# A nanobody against a Peptidase M15A domain protein, swap by swap

The nanobody covered a patch of largely hydrophobic strands and two lysine-bearing loops on its target, a Peptidase M15A C-terminal domain-containing protein from Pseudomonadota. The structures and effects on binding described here were a prediction model's presumably sensible guesses, and none was measured.

Target: MGNLTTNISRHELECNCGECDVNIQDHEPIIQVVQNVCDVFAEIFGVKKVVLIITSPARCYEYNRIPVAEGGPGSDDQSQHPRCNAIDFIILVNGKQVNPERIHAYLCTRHPHKYGFGLYKGKGKSKGFNHADTRAAEARWVAS

Starting nanobody: EVQLVESGGGLVQAGGSLRLSCVASGIIDGWELNAWYRQPPGNERDWVATIYGDKTDAADSVKGRFTVSRDNAKNTLYLQMNSLEPEDTATYYCWDDYNEIWGQGTLVTVSS

This is the structural model for those sequences.
Amino acid sequence: MGNLTTNISRHELECNCGECDVNIQDHEPIIQVVQNVCDVFAEIFGVKKVVLIITSPARCYEYNRIPVAEGGPGSDDQSQHPRCNAIDFIILVNGKQVNPERIHAYLCTRHPHKYGFGLYKGKGKSKGFNHADTRAAEARWVAS
Amino acid sequence: EVQLVESGGGLVQAGGSLRLSCVASGIIDGWELNAWYRQPPGNERDWVATIYGDKTDAADSVKGRFTVSRDNAKNTLYLQMNSLEPEDTATYYCWDDYNEIWGQGTLVTVSS
């Protein structure tokens, strides 16, 4: 049980830099968008709760924009993660990954005409993962 | 072809520890999401613990006692089992999610 929602705890939403307190705020719609996916797939598979693994949550603006010449990530500011409205994730049921294509299809059907949803295929290393963000305009993509 | 081979099972007294290994043989693609399951005598195969990249999770019944880890250079998955209890008695299986393959299993018996 998470401390924000059934599947999500606050610490899982913190920036990966390890030095800041940037976080997705409690009221951000992305939290419920991802929790709804967890609830729906728990019902589909007949389990009480799925396992959610968040691989990329918020990213602080300062870390995101540090140039490579100064030892930073050399970031692209078109990413939604610095806007604290985006989550990359996978879902497991009984220890096995739910196919990200199913999750992508669900998200696109559930939220027509808004939000950004990406399907990332794993390039022969994994089954891939899902991206979701709550941007106002619709964006859909498949990437590797 | 890829095979998973578990080892390290055996008889141990309650409160003891064991370390299981699972080695992937042959050329393996994927090896990113891997898990341990167990099948107690006369029961279904239950999830124990999963590793995905550098993140891990475990079933509530073993959380704090069992730790999954992986050595990618050796294509080897580990399960460190501490504070073993008789209810941990089972055949333990390794799983590779990308290739959707199981190992043959290694028996762990925990005596009281």

Numbering is sequential along each chain, with no antibody scheme. At the start, the binder's CDR2 lay on target Ile53, Ile90 and Leu92, and its framework met the target loop from Asn94 to Gln97. CDR3 reached from there to the target's other loop, around Lys127. Each round was built on the reference, the best design up to then, and compared with it.

## Round 1: G30W + K55T

G30W + K55T made the nanobody far less likely to bind, by the model. In CDR1, Gly30 had grazed target Gly124 to Ser126, while Lys55 in CDR2 had rested on target Ile53. Tryptophan may have crowded the loop, or threonine lacked reach, but no reliable pose emerged to check either idea.

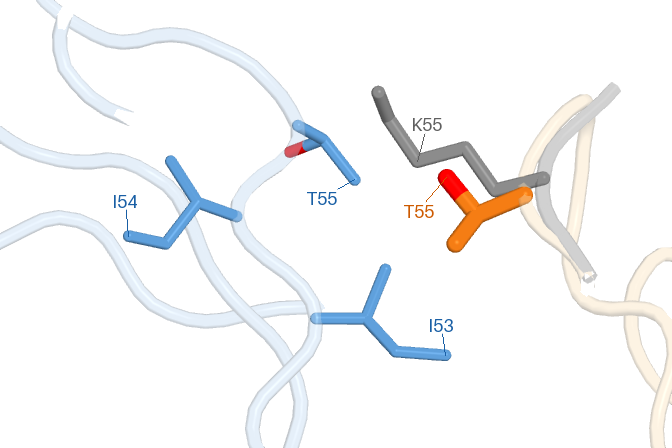
K55T laid onto the reference pose near target Ile53 and Thr55, with the old side chain gray, the new one orange and target residues blue. Dashes in these pictures mark polar contacts in a single prediction; the text follows the consensus of the predictions, so the two can differ.

## Round 2: E32F + Y98R

Predicted binding was much weaker with E32F + Y98R. Binder Tyr98 had lain against target Gly124, Lys125 and Ser126, with binder Glu32 brushing the last two. The model could not place the variant with confidence. Removing an acid and adding arginine beside a lysine-rich loop plausibly traded attraction for repulsion.

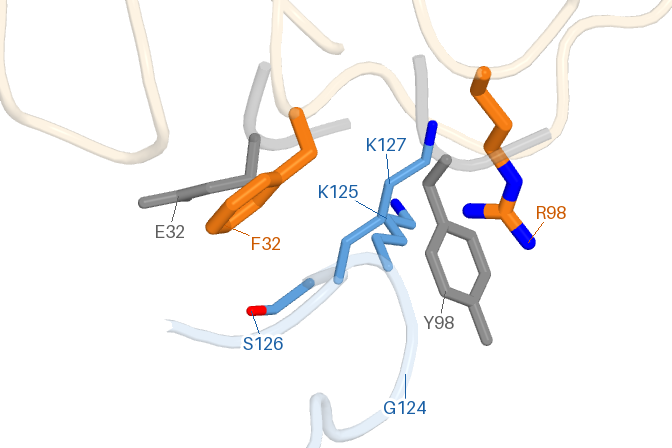
Y98R and E32F beside the target loop from Gly124 to Lys127.

## Round 3: D29E + G30F + E32L + Y52N

D29E + G30F + E32L + Y52N brought a large predicted loss and left the pose uncertain. The CDR1 residues had only skimmed the target, whereas binder Tyr52 had covered target Ile53 and Ile90. A small, polar asparagine seemed a poor partner for isoleucines, though the CDR1 swaps could also have contributed.

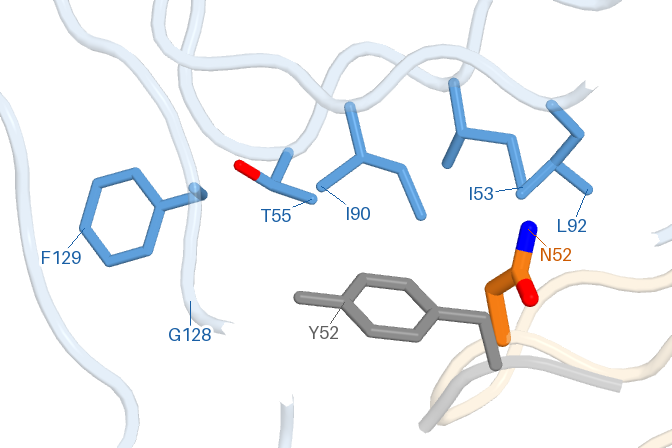
Y52N superimposed on the reference pose, among target Ile53, Ile90, Leu92 and Phe129.

## Round 4: G30P + E32M

The modelled interface deteriorated with G30P + E32M. Binder Met32 settled against target Lys125 and Ser126, while Pro30 hardly reached that lysine. Despite some new packing elsewhere, framework Tyr37 lost its contact with target Lys96, and framework Trp47 left target Asn94 and Gly95 for Val51. The looser hold on that loop may have outweighed the additions.

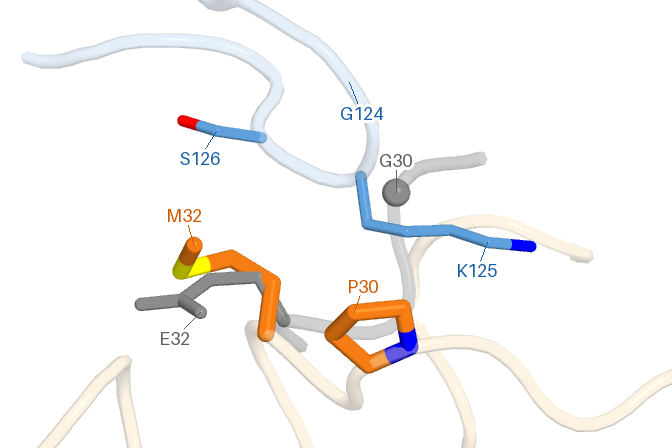
E32M and G30P next to target Gly124, Lys125 and Ser126.

## Round 5: D29K + D97Q

The predicted effect of D29K + D97Q was strongly negative, and no dependable complex formed in the model. Asp97 in CDR3 had tied both target loops together, hydrogen-bonding to the Gln97 backbone and forming a salt bridge with Lys127. Glutamine could not supply that charge, and binder Lys29 added a potentially repulsive one where aspartate had grazed target Gly124.

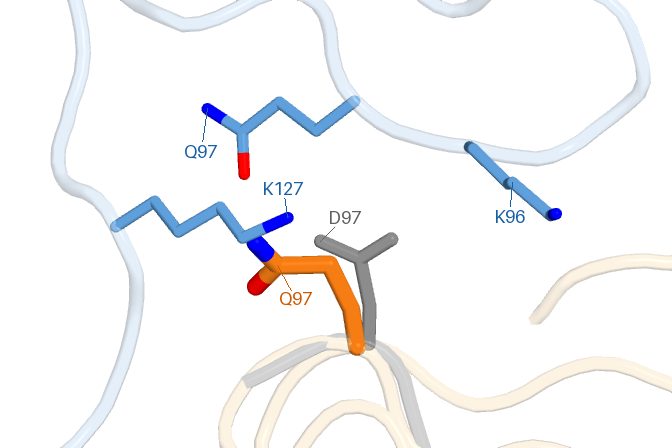
D97Q overlaid on the reference pose, with target Lys96, Gln97 and Lys127.

## Round 6: L33V + K55G + D57E + Y98F

With L33V + K55G + D57E + Y98F, predicted binding became far weaker. Binder Leu33 had touched target Gln97, binder Asp57 had brushed target Val51, and binder Tyr98 had lined the target's Lys125 loop. Glycine removed the side chain resting on target Ile53, a plausible cost, but without a trustworthy pose the swaps could not be disentangled.

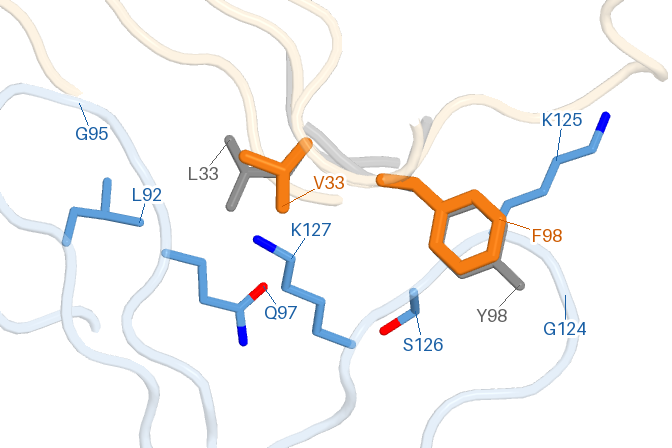
Y98F and L33V with target Leu92, Gln97 and Gly124 to Lys127.

## Round 7: G53R + N99D

G53R + N99D gave a predicted gain and became the reference. Neither binder position had made a steady contact before. Now Asp99 in CDR3 formed a salt bridge with target Lys125, Arg53 in CDR2 just reached target Phe129, and binder Glu32 gained a hydrogen bond to target Ser126. The new charge pair was the likeliest explanation, although it was not tested alone.

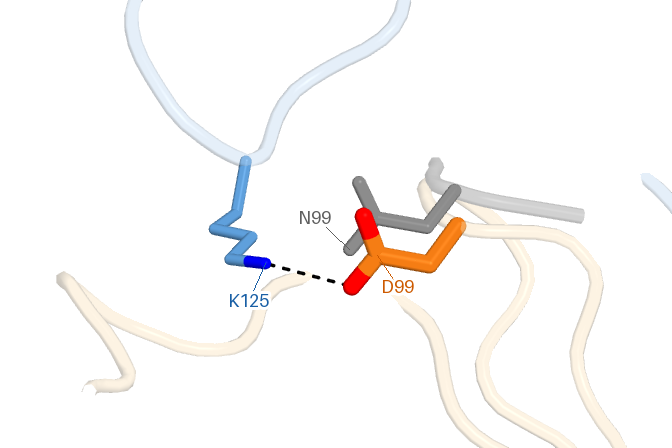
N99D alongside target Lys125.

## Round 8: L33R + Y52W

By the model, L33R + Y52W was much less likely to bind, and its placement was unreliable. Binder Leu33 had leaned on target Gln97, and binder Tyr52 on target Ile53, Thr55 and Ile90. Tryptophan was perhaps too bulky there, or arginine unwelcome so near the target's lysines.

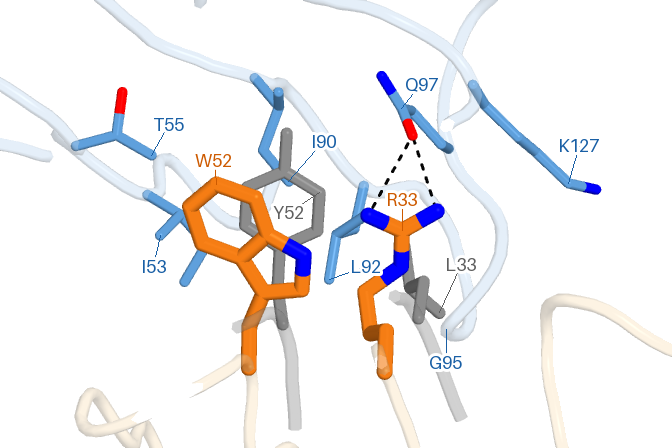
Y52W and L33R amid target Ile53, Ile90, Gln97 and Lys127.

## Round 9: Y52R + D97M

A large predicted loss followed Y52R + D97M. The swaps replaced the ring covering the target's isoleucines with a charged chain, and the acid paired with target Lys127 with a neutral one. Either mismatch might explain why the model found no convincing arrangement.

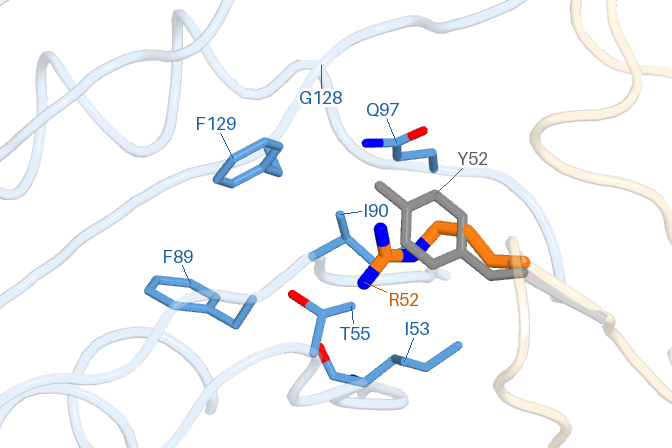
Y52R placed on the reference pose near target Ile53, Thr55, Ile90 and Phe129.

## Round 10: E32N + K55F

E32N + K55F left predicted binding about the same, so neither swap was kept. Binder Asn32 still touched target Ser126 but lacked glutamate's hydrogen bond, and binder Phe55 took over lysine's packing on target Ile53. Binder Thr50 lost its contact with target Leu92. Both swaps appeared tolerated, unless their effects cancelled.

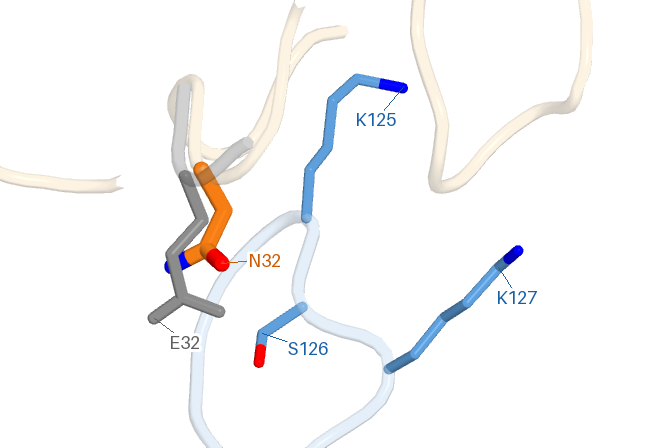
E32N beside target Lys125, Ser126 and Lys127.

## Round 11: W95D + D97Y

W95D + D97Y had a sharply negative predicted effect, with no credible pose. In CDR3, Trp95 had lain against target Lys96, and Asp97 had paired with target Lys127. Net charge was unchanged, which suggested that the placement of ring and acid mattered.

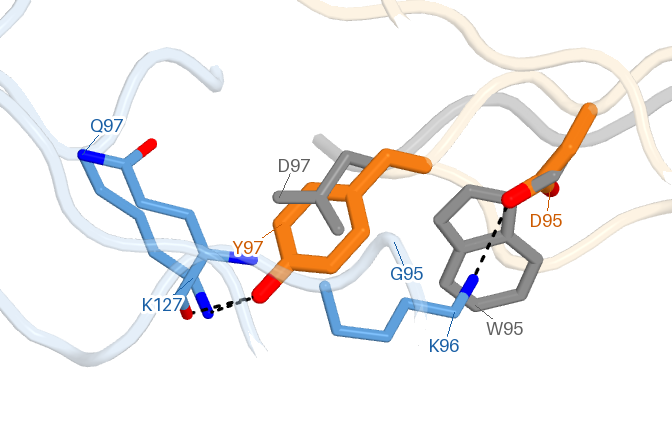
D97Y and W95D facing target Lys96, Gln97 and Lys127.

## Round 12: L33G + R53K

L33G + R53K weakened predicted binding greatly, leaving the orientation in doubt. Binder Arg53 had made only glancing contact with target Phe129, and lysine preserved its charge. Suspicion therefore fell more on binder Gly33, which removed the side chain against target Gln97 and may have loosened CDR1.

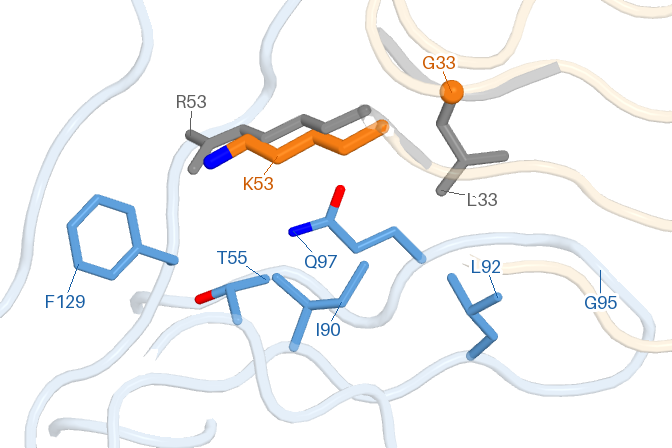
L33G and R53K with target Leu92, Gln97 and Phe129.

## Round 13: W31N + D57N

The modelled interface improved with W31N + D57N, and both were carried forward. Binder Trp31 had lacked a steady partner, whereas Asn31 lightly touched target Lys123, Lys125 and Ser126. Binder Asn57 stayed on target Val51, where a neutral amide may have been easier to bury than an acid. Binder Glu32 moved from target Ser126 to Lys125, and binder Lys55 picked up target Thr55.

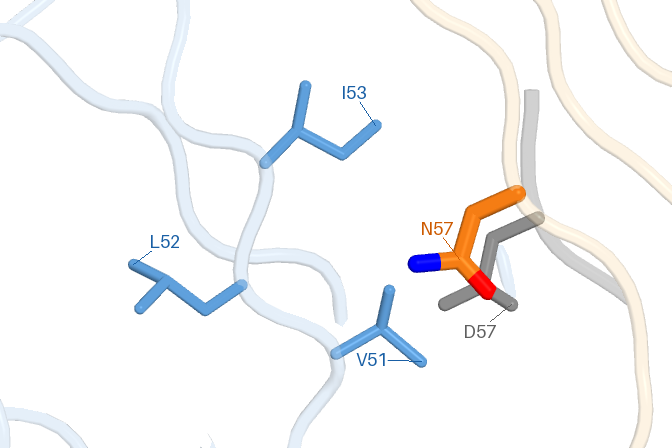
D57N by target Val51, Leu52 and Ile53.

## Round 14: Y52I + D97V

The model judged Y52I + D97V far less likely to bind and could not settle on a pose. Valine offered neither aspartate's salt bridge to target Lys127 nor its side-chain hydrogen bond to target Gln97. Isoleucine kept binder position 52 hydrophobic but may have covered the strands less well than tyrosine.

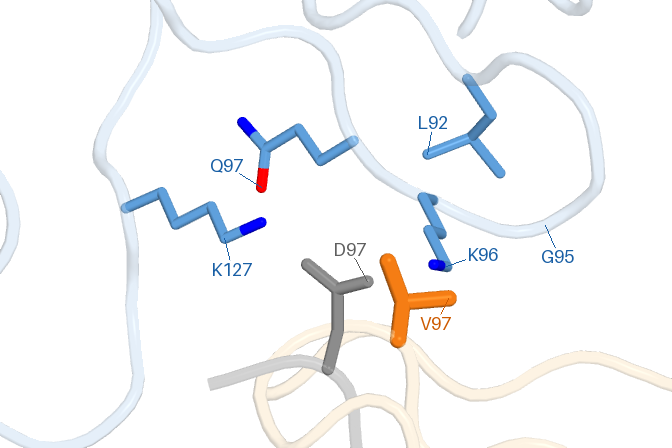
D97V near target Lys96, Gln97 and Lys127.

## Round 15: D29N + E100W

D29N + E100W produced a steep predicted loss and no secure placement. Binder Asp29 had skimmed target Gly124 and Lys125, while binder Glu100 had joined Asp97 in pairing with target Lys127. Withdrawing both acids from this basic loop probably cost electrostatic attraction.

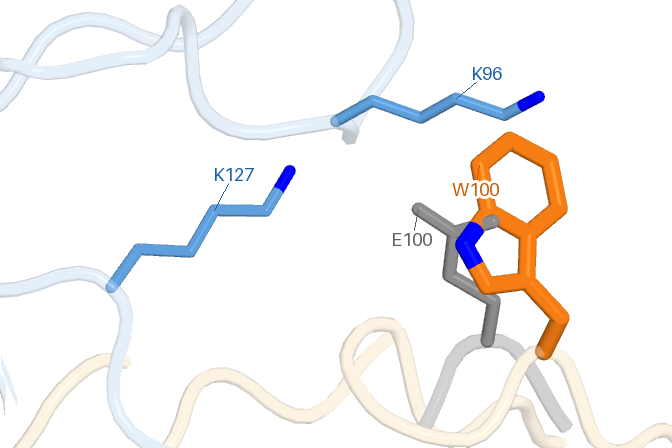
E100W with target Lys96 and Lys127.

## Round 16: E32Q + L33V + K55F + A58Y

Predicted binding was stronger with E32Q + L33V + K55F + A58Y, which became the reference. Binder Gln32 added a backbone-to-backbone hydrogen bond with target Lys125, and binder Ile27 and Asp29 also gained hydrogen bonds to that residue. Binder Val33 met target Leu92, where leucine had met Gln97. Binder Phe55 gave up lysine's hydrogen bond to target Asn16 but spread across target Ile53, Ile54 and Thr55. Binder Tyr58, like alanine before it, made no lasting contact.

A closer CDR1 fit and better hydrophobic pairing were plausible causes. Yet L33V had accompanied a large predicted loss and K55F no change, so neither earned individual credit.

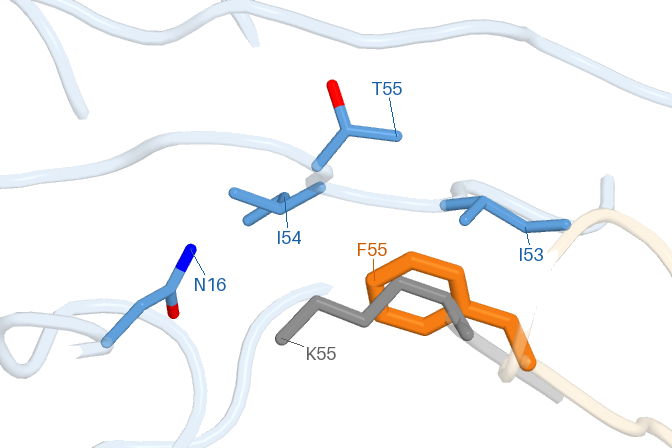
K55F with target Asn16, Ile53, Ile54 and Thr55.

## Round 17: D29E + Y52G

For D29E + Y52G, the predicted effect was negative. Binder Glu29 kept aspartate's contacts with target Lys125, but binder Gly52 lost tyrosine's packing on target Ile53 and Ile90. The pose shifted, bringing binder Trp47 and Thr50 onto target Ile53. The hydrogen bonds from binder Gln32 and Tyr37 broke, and binder Val33 left target Leu92. The nanobody had apparently moved to fill the space left by the ring.

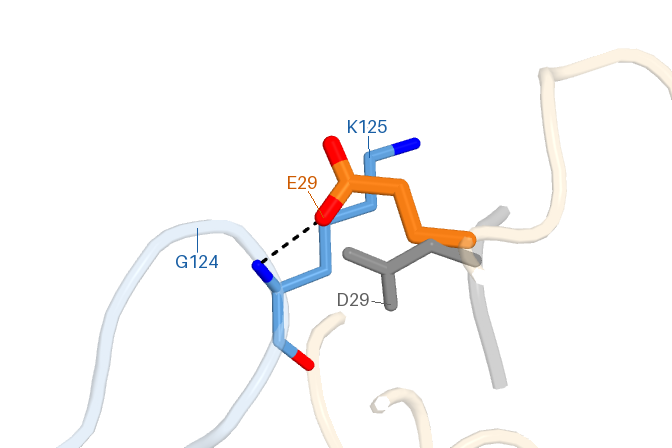
D29E next to target Gly124 and Lys125.

## The final design

The round 16 design was the best overall, carrying W31N + E32Q + L33V + G53R + K55F + D57N + A58Y + N99D. The model placed it confidently and found it far more likely to bind than the start.

Final nanobody: EVQLVESGGGLVQAGGSLRLSCVASGIIDGNQVNAWYRQPPGNERDWVATIYRDFTNYADSVKGRFTVSRDNAKNTLYLQMNSLEPEDTATYYCWDDYDEIWGQGTLVTVSS

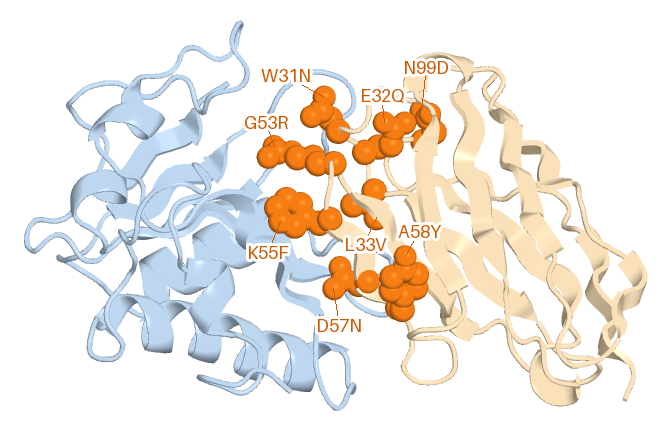
The final complex, with the target pale blue, the binder pale orange and side chains changed from the start as orange spheres.

## What this target wants

The predictions favored CDR3 acids aimed at particular target lysines: Asp97 and Glu100 at Lys127, and Asp99 at Lys125. Every variant lacking binder Asp97 suffered a large predicted loss, though each carried another swap too. In CDR1, they favored polar Asp29, Asn31 and Gln32, hydrogen-bonding to the backbone of target Lys123 and Lys125.

Over the target's strands, the model preferred binder aromatics, Tyr52 on Ile53 and Ile90 and Phe55 along Ile53 to Thr55. Smaller binder residues filled in, Val33 and Thr50 on target Leu92 and neutral Asn57 on target Val51. Binder Tyr37, Trp47, Trp95 and Trp102 enclosed target Asn94 to Lys96.

The predictions argued against combinations that replaced binder Tyr52 or Gly30, stripped CDR3 of acids or aromatics, added positive charge near the target's lysine-rich loop, or cut a packing side chain back to glycine.